# Fitting a nanobody to the helices of a RelE/ParE toxin

How do you cover a greasy surface that has charges scattered through it? That is the problem posed by this type II toxin-antitoxin system RelE/ParE family toxin from Pseudomonadota. The site is mostly helical, and its leucines and isoleucines sit beside acidic side chains that are costly to bury without a polar partner.

Target sequence: MKPLVRHERADRDVLEAIEYYLQNAPEVTLAFIDSLEQTYHNIQRRPGAGSPRYAHELNLPGLRFWRCKRFPYMVFYVETTDQINIWRVLHGSRDIPAWLVDEA

Starting nanobody: QGQLVESGGGLVQPGGSLRLSCADAGDTSGVIFMAWYRQAPGKERELVARISKGGTINYADFVKGRFTISRDNAKSTLYLQMNSLKPEDTAMYYCARHDFGTTTLLKSYWGQGTRVTVSA

Backbone model:
Amino acid sequence: MKPLVRHERADRDVLEAIEYYLQNAPEVTLAFIDSLEQTYHNIQRRPGAGSPRYAHELNLPGLRFWRCKRFPYMVFYVETTDQINIWRVLHGSRDIPAWLVDEA
Amino acid sequence: QGQLVESGGGLVQPGGSLRLSCADAGDTSGVIFMAWYRQAPGKERELVARISKGGTINYADFVKGRFTISRDNAKSTLYLQMNSLKPEDTAMYYCARHDFGTTTLLKSYWGQGTRVTVSA
Repeated sequence: MKPLVRHERADRDVLEAIEYYLQNAPEVTLAFIDSLEQTYHNIQRRPGAGSPRYAHELNLPGLRFWRCKRFPYMVFYVETTDQINIWRVLHGSRDIPAWLVDEA
Repeated sequence: QGQLVESGGGLVQPGGSLRLSCADAGDTSGVIFMAWYRQAPGKERELVARISKGGTINYADFVKGRFTISRDNAKSTLYLQMNSLKPEDTAMYYCARHDFGTTTLLKSYWGQGTRVTVSA
């Protein structure tokens, strides 16, 4: 398996999501973290299985996402020759095109 | 390194107060949240209070406004102010820091614990 590398922006996304759950549903926060960790593991095992839905629209060849189980978060990533890069972790209700290019 | 050292435990009468401290000498750049846990003899470890990097605080239901968690970033110290102590608060109290891990999302660091005894 290729190494999985998280962008600093993806870790900021995760902190924001954790803050959301701590404020709104603290009892599910650990389950969210577990779901996200499983999602990263699935991406690392099968990077080609994620959805390429936004790649063409945004002219970002290779962009894929994998949806977290039980939680409405999407993990956006790109596989290169050497590694898998986690770019963003976004709530599915966001305007995905706008949020993916924000601060890009 | 994530080295956590608790202090401030002791023997106190019911209704008394204690302030627990947790000195954290490690690099905190990866912290997600810090927390106090407790474990009484024969029971499972349970969350008492936590504070996230962004300042969001959660308390266990049994706290009922009696405890206050805080963090002094200048001193790299986590606190638990414990007021109106009851015999059922008797336990070993542990400080924990939960960080982003390298190979896992979460990596946790634990202190050795400080004992709190509340007895008539």

All structures and binding changes here come from computer predictions, not measurements. Residues are numbered sequentially along each chain, not by an antibody scheme. Each variant replaces nanobody residues in the parent sequence, meaning the best design so far.

## 1. Positions 54 and 104

The first variant has lysine in place of Gly54 in CDR2 and arginine in place of Thr104 in CDR3. Gly54's backbone hydrogen-bonds to target Glu19, while Thr104 only grazes target Arg6 and Glu37.

Following these replacements, the modelled complex is more stable, and this becomes the parent sequence. Lys54 rests against Glu19, and Arg104 remains peripheral. Positive charge near glutamates may help, though neither replacement is tested alone.

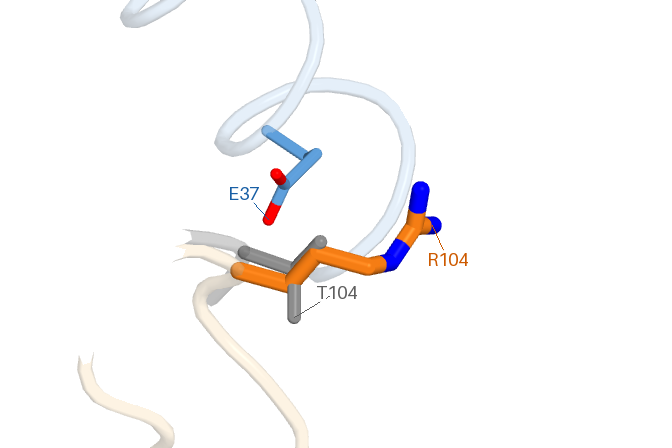
Arginine (orange) in place of Thr104 (gray), with target Glu37 (blue). In every panel, a dashed line is a polar contact in that particular model; a bond that most other predictions lack is treated as absent in the text.

## 2. Positions 50 and 101

Asparagine goes in place of Arg50 in CDR2, and tyrosine in place of Gly101 in CDR3. Arg50 touches target Leu22 and hydrogen-bonds to the backbone of target Pro26; Gly101's backbone bonds to target Arg6.

The predicted outcome is a large loss of affinity. Both bonds vanish, the nanobody shifts, and Tyr101 finds no lasting partner. The loop may need glycine's flexibility.

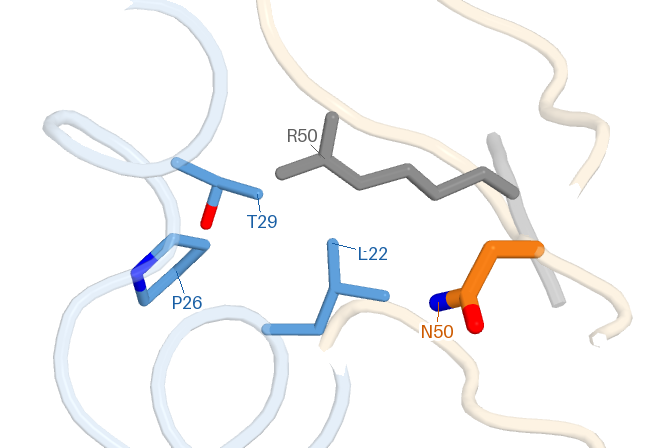
Asparagine in place of Arg50, with target Leu22, Pro26 and Thr29.

## 3. Positions 56 and 100

Here lysine stands in place of Thr56 in CDR2, and glutamate in place of Phe100 in CDR3. Thr56 hydrogen-bonds to target Glu19 and Gln23; Phe100 covers target Asp11, Val14 and Leu15.

On this prediction, the pair would make binding much weaker. No reliable bound arrangement emerges, but glutamate plausibly suits neither the nonpolar patch nor the like-charged Asp11.

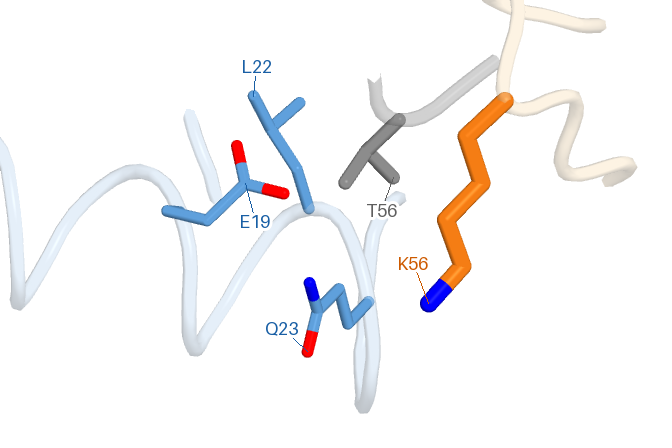
Lysine in place of Thr56, with target Glu19, Leu22 and Gln23.

## 4. Positions 54, 56 and 100

This variant puts histidine in place of Lys54, serine in place of Thr56 and tryptophan in place of Phe100. The first two parent residues meet target Glu19, and the third lies against target Leu15.

The computed complex is far less stable, and its geometry is uncertain. Tryptophan may be too bulky, but the three effects cannot be separated.

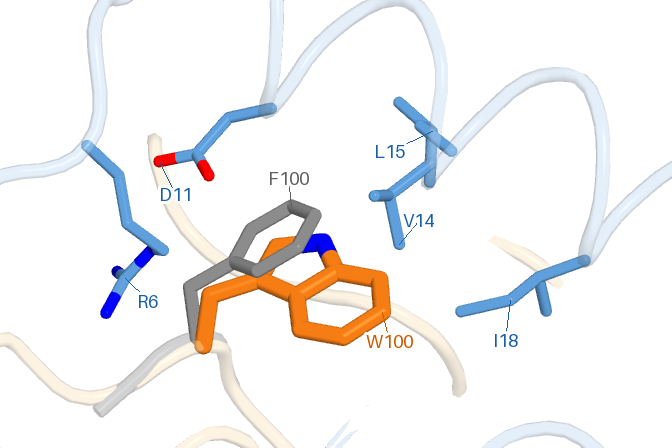
Tryptophan in place of Phe100, overlaid on the parent's pose, with target Asp11, Val14 and Leu15.

## 5. Positions 50, 104 and 106

Glutamate goes in place of Arg50, leucine in place of Arg104 and tyrosine in place of Leu106. Arg50 reaches target Leu22 and Pro26, Arg104 skims the site, and Leu106 contacts target Ile33.

The prediction is a steep loss of affinity, with no trustworthy placement. Losing two positive charges and adding a negative one probably suits this acidic surface poorly.

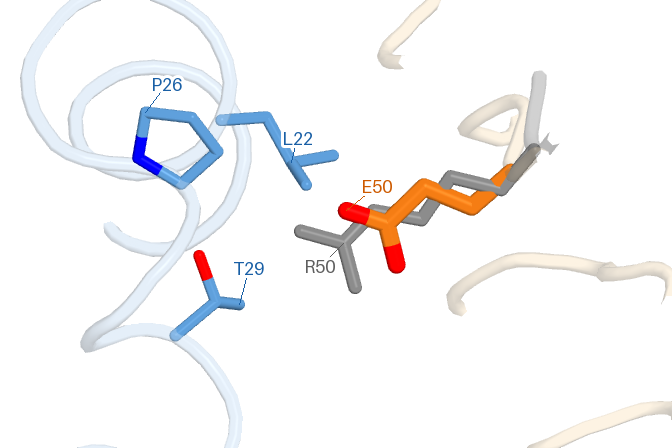
Glutamate in place of Arg50, with target Leu22, Pro26 and Thr29.

## 6. Position 105

The only replacement is tryptophan in place of Leu105. This CDR3 leucine nestles against target Leu36 and Tyr40, and its backbone bonds to target Glu37.

As modelled, it would make binding much weaker. Tryptophan keeps those contacts and also reaches target Arg6 and Val14, so the contacts alone do not explain the loss. The large ring may crowd the space.

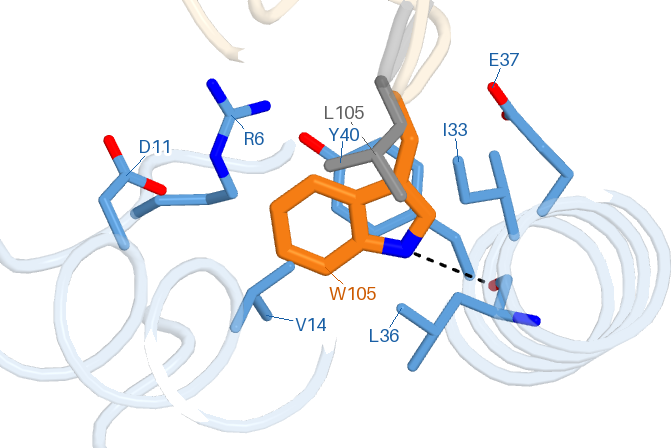
Tryptophan in place of Leu105, with target Arg6, Val14, Leu36, Glu37 and Tyr40.

## 7. Position 32

In CDR1, phenylalanine goes in place of Ile32, which lies against target Leu15 and Ile18.

Following this replacement, the predicted complex is less stable. The ring touches the same two residues, leaving no obvious cause; a branched side chain may simply fit them better.

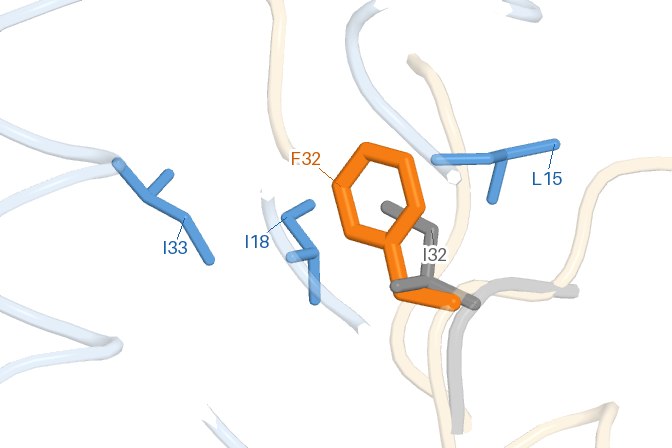
Phenylalanine in place of Ile32, with target Leu15, Ile18 and Ile33.

## 8. Positions 28, 52 and 104

This variant has isoleucine in place of Thr28, threonine in place of Ser52 and serine in place of Arg104. Thr28 in CDR1 has no consistent contact, Ser52 in CDR2 hydrogen-bonds to target Glu19, and Arg104 is peripheral.

The expected outcome is a large loss of affinity, without a dependable structure. Threonine's extra methyl might disturb the Glu19 bond, or the lost charge might matter.

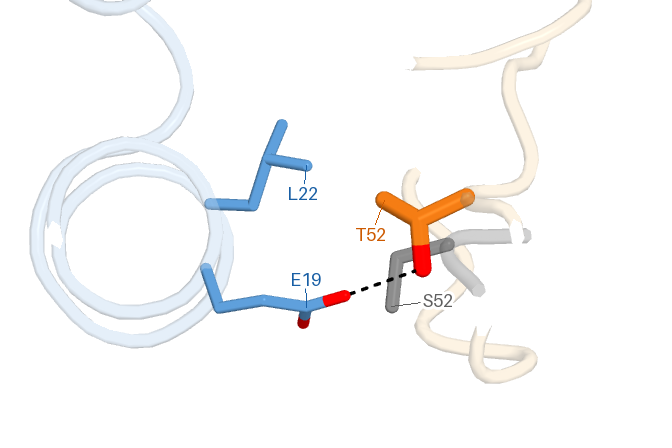
Threonine in place of Ser52, with target Glu19 and Leu22.

## 9. Position 105

Lysine goes in place of Leu105, the neighbour of target Leu36 and Tyr40.

On this prediction, lysine would make binding far weaker, and the nanobody has no clear placement. The likely cost is burying a charge among nonpolar side chains.

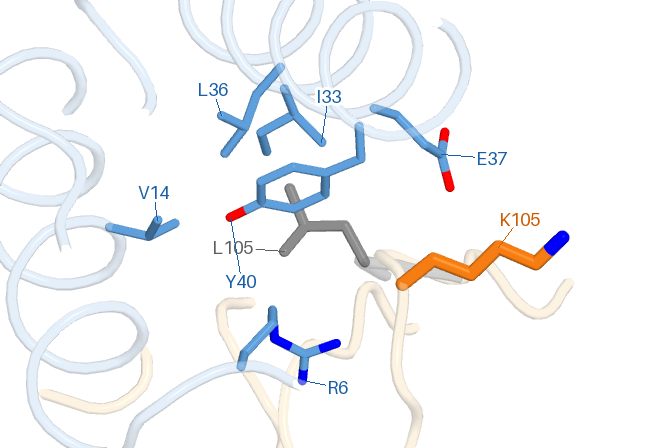
Lysine in place of Leu105, with target Leu36, Glu37 and Tyr40.

## 10. Positions 50, 100 and 105

Glycine stands in place of Arg50, methionine in place of Phe100 and arginine in place of Leu105. The old side chains' partners include target Leu22, Leu15 and Leu36, respectively.

The modelled complex is much less stable, and its contacts cannot be read reliably. Given the lysine result, charge at position 105 is a reasonable suspect.

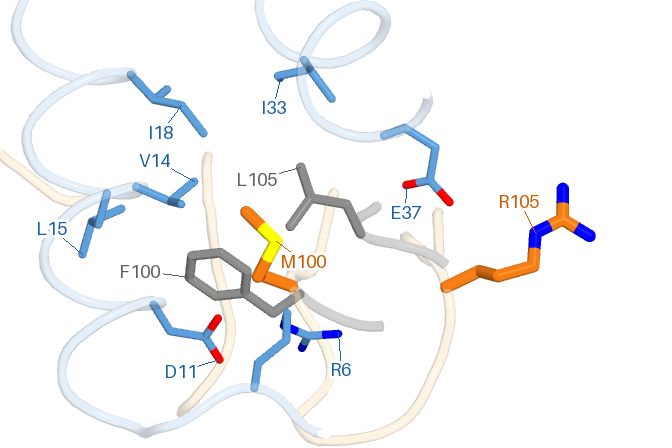
Arginine in place of Leu105 and methionine in place of Phe100, overlaid on the parent's pose, with target Arg6, Val14, Leu15 and Glu37.

## 11. Position 58

Aspartate goes in place of Asn58, a CDR2 residue that touches target Pro26 and hydrogen-bonds to the backbone of target Leu22.

The predicted outcome is a sharp loss of affinity. Asp58 still touches Pro26, but the bond disappears. Asparagine can donate a hydrogen bond to a backbone carbonyl and aspartate cannot, which probably explains the difference.

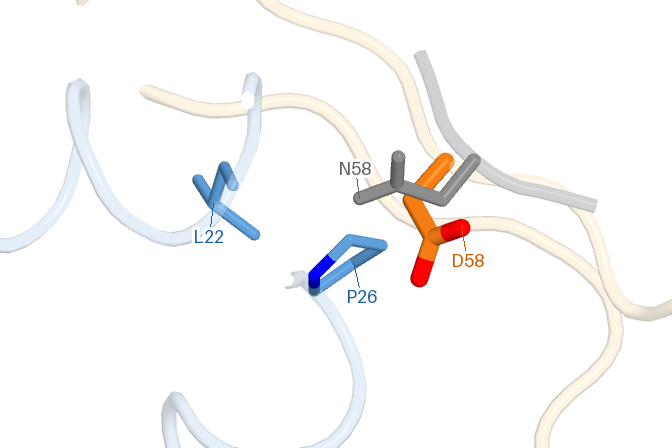
Aspartate in place of Asn58, with target Leu22 and Pro26.

## 12. Positions 34, 98 and 100

This variant puts threonine in place of Met34 in CDR1, with phenylalanine in place of His98 and leucine in place of Phe100 in CDR3. Only Phe100 has steady partners: target Asp11, Val14 and Leu15.

As computed, the three would make binding stronger, and all enter the parent sequence. Leu100 keeps Asp11 and Leu15, while nanobody Leu105 gains contact with target Arg6 and Glu37. Thr34 and Phe98 make no steady contact, so any contribution may come through loop shape.

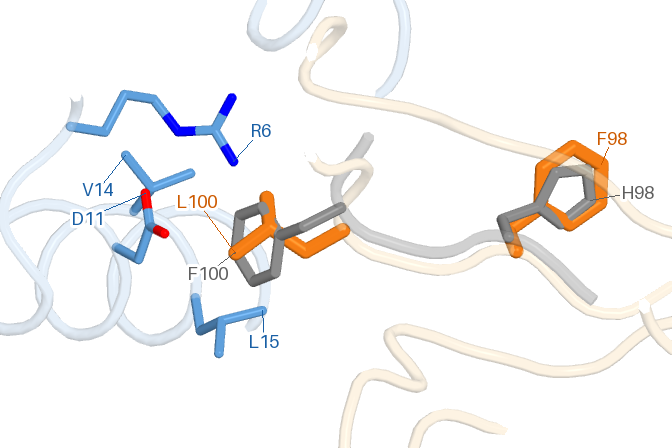
Leucine in place of Phe100 and phenylalanine in place of His98, with target Asp11, Val14 and Leu15.

## 13. Positions 50 and 52

Valine goes in place of Arg50, and arginine in place of Ser52. The old residues hydrogen-bond to the target's Pro26 backbone and Glu19, respectively.

Following both replacements, the predicted complex is less stable. Arg52 forms a salt bridge with Glu19, but nanobody Lys54 and Thr56 lose their hold on that glutamate. One long side chain seems to displace a useful network.

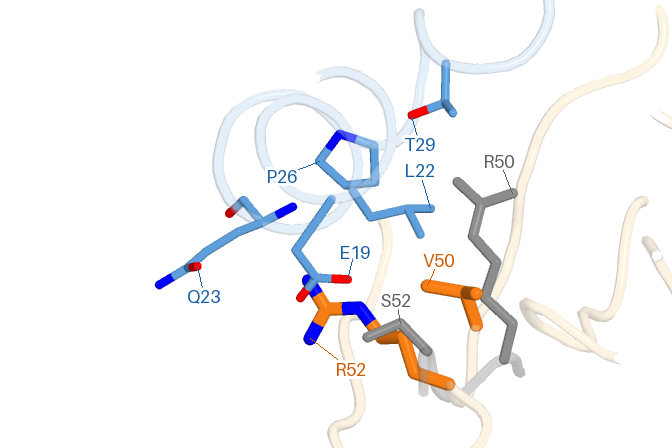
Arginine in place of Ser52 and valine in place of Arg50, with target Glu19, Leu22 and Pro26.

## 14. Position 50

Now valine alone stands in place of Arg50, which touches target Leu22 and bonds to the target's Pro26 backbone.

The predicted outcome is a gain of affinity, and valine is carried forward. The bond goes, but Val50 keeps Leu22, and nanobody Phe33 settles against target Ile18, Leu22 and Thr29. The smaller side chain apparently allows closer nonpolar packing. This also points to Arg52 as the previous variant's liability.

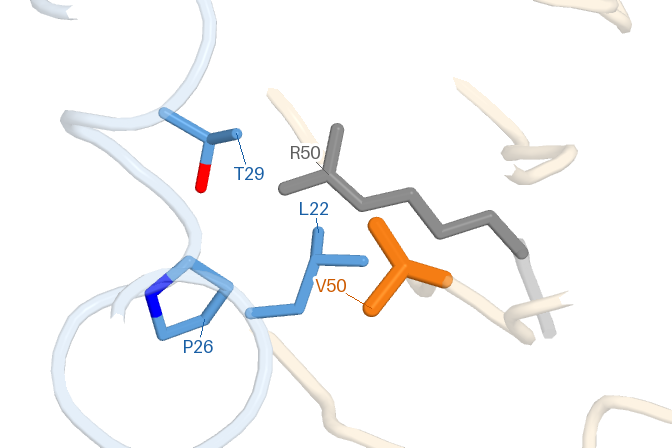
Valine in place of Arg50, with target Leu22, Pro26 and Thr29.

## 15. Positions 50, 98 and 104

Arginine goes in place of Val50, tyrosine in place of Phe98 and serine in place of Arg104. In this parent, Val50 touches target Leu22, Phe98 reaches target Leu30, and Arg104's backbone bonds to target Arg6.

On this prediction, binding would be much weaker. Arg50 regains its bond to target Pro26, but nanobody Phe33 leaves target Ile18 and Leu22. Tyr98 and Ser104 largely disengage too, so the cost may be shared.

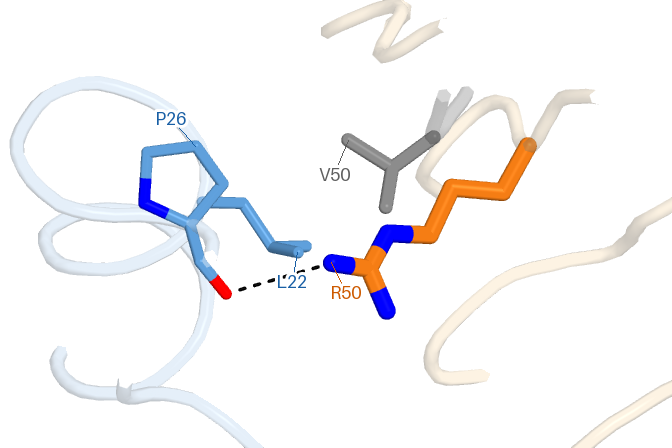
Arginine in place of Val50, with target Leu22 and Pro26.

## 16. Positions 52, 101 and 105

This variant has threonine in place of Ser52, tyrosine in place of Gly101 and glutamate in place of Leu105. Ser52 bonds to target Glu19 and Gly101 to target Arg6, while Leu105 sits among target Arg6, Val14, Leu36, Glu37 and Tyr40.

The computed complex is far less stable, with no convincing bound arrangement. Glutamate beside Glu37 looks unfavorable, though both other replacements also appear in earlier losing variants.

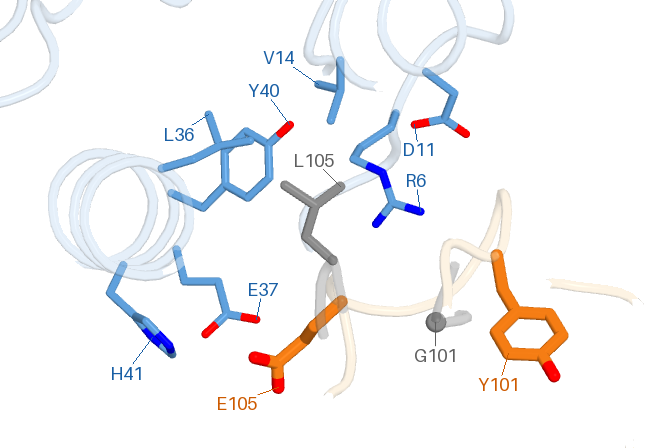
Glutamate in place of Leu105 and tyrosine in place of Gly101, with target Arg6, Leu36, Glu37 and Tyr40.

## What this target wants

The best design is variant 14, predicted to bind far better than the start. It carries Thr34, Val50, Lys54, Phe98, Leu100 and Arg104.

Final nanobody: QGQLVESGGGLVQPGGSLRLSCADAGDTSGVIFTAWYRQAPGKERELVAVISKKGTINYADFVKGRFTISRDNAKSTLYLQMNSLKPEDTAMYYCARFDLGTTRLLKSYWGQGTRVTVSA

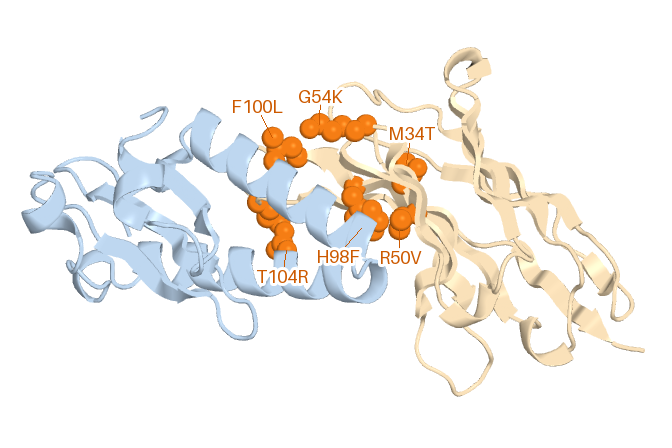
The final complex, with the target pale blue, the nanobody pale orange and side chains that differ from the start as orange spheres.

The predictions favor modestly sized aliphatic side chains on the nonpolar surface: nanobody Ile32 on target Leu15 and Ile18, Val50 on target Leu22, and especially Leu105 against target Leu36 and Tyr40. Nanobody Phe33, Phe98 and Leu106 extend that cover.

They also favor keeping the polar anchors. Nanobody Asn58 bonds to the target backbone, small hydroxyl residues at 52 and 56 hold target Glu19 with Lys54 alongside, and the CDR3 backbone, including Gly101, engages target Arg6 and Glu37.

They disfavor charge or tryptophan at nanobody position 105, phenylalanine at 32, aspartate at 58 and arginine at 50 or 52. An extra contact, even a salt bridge, need not improve predicted binding if it disturbs the fit around it.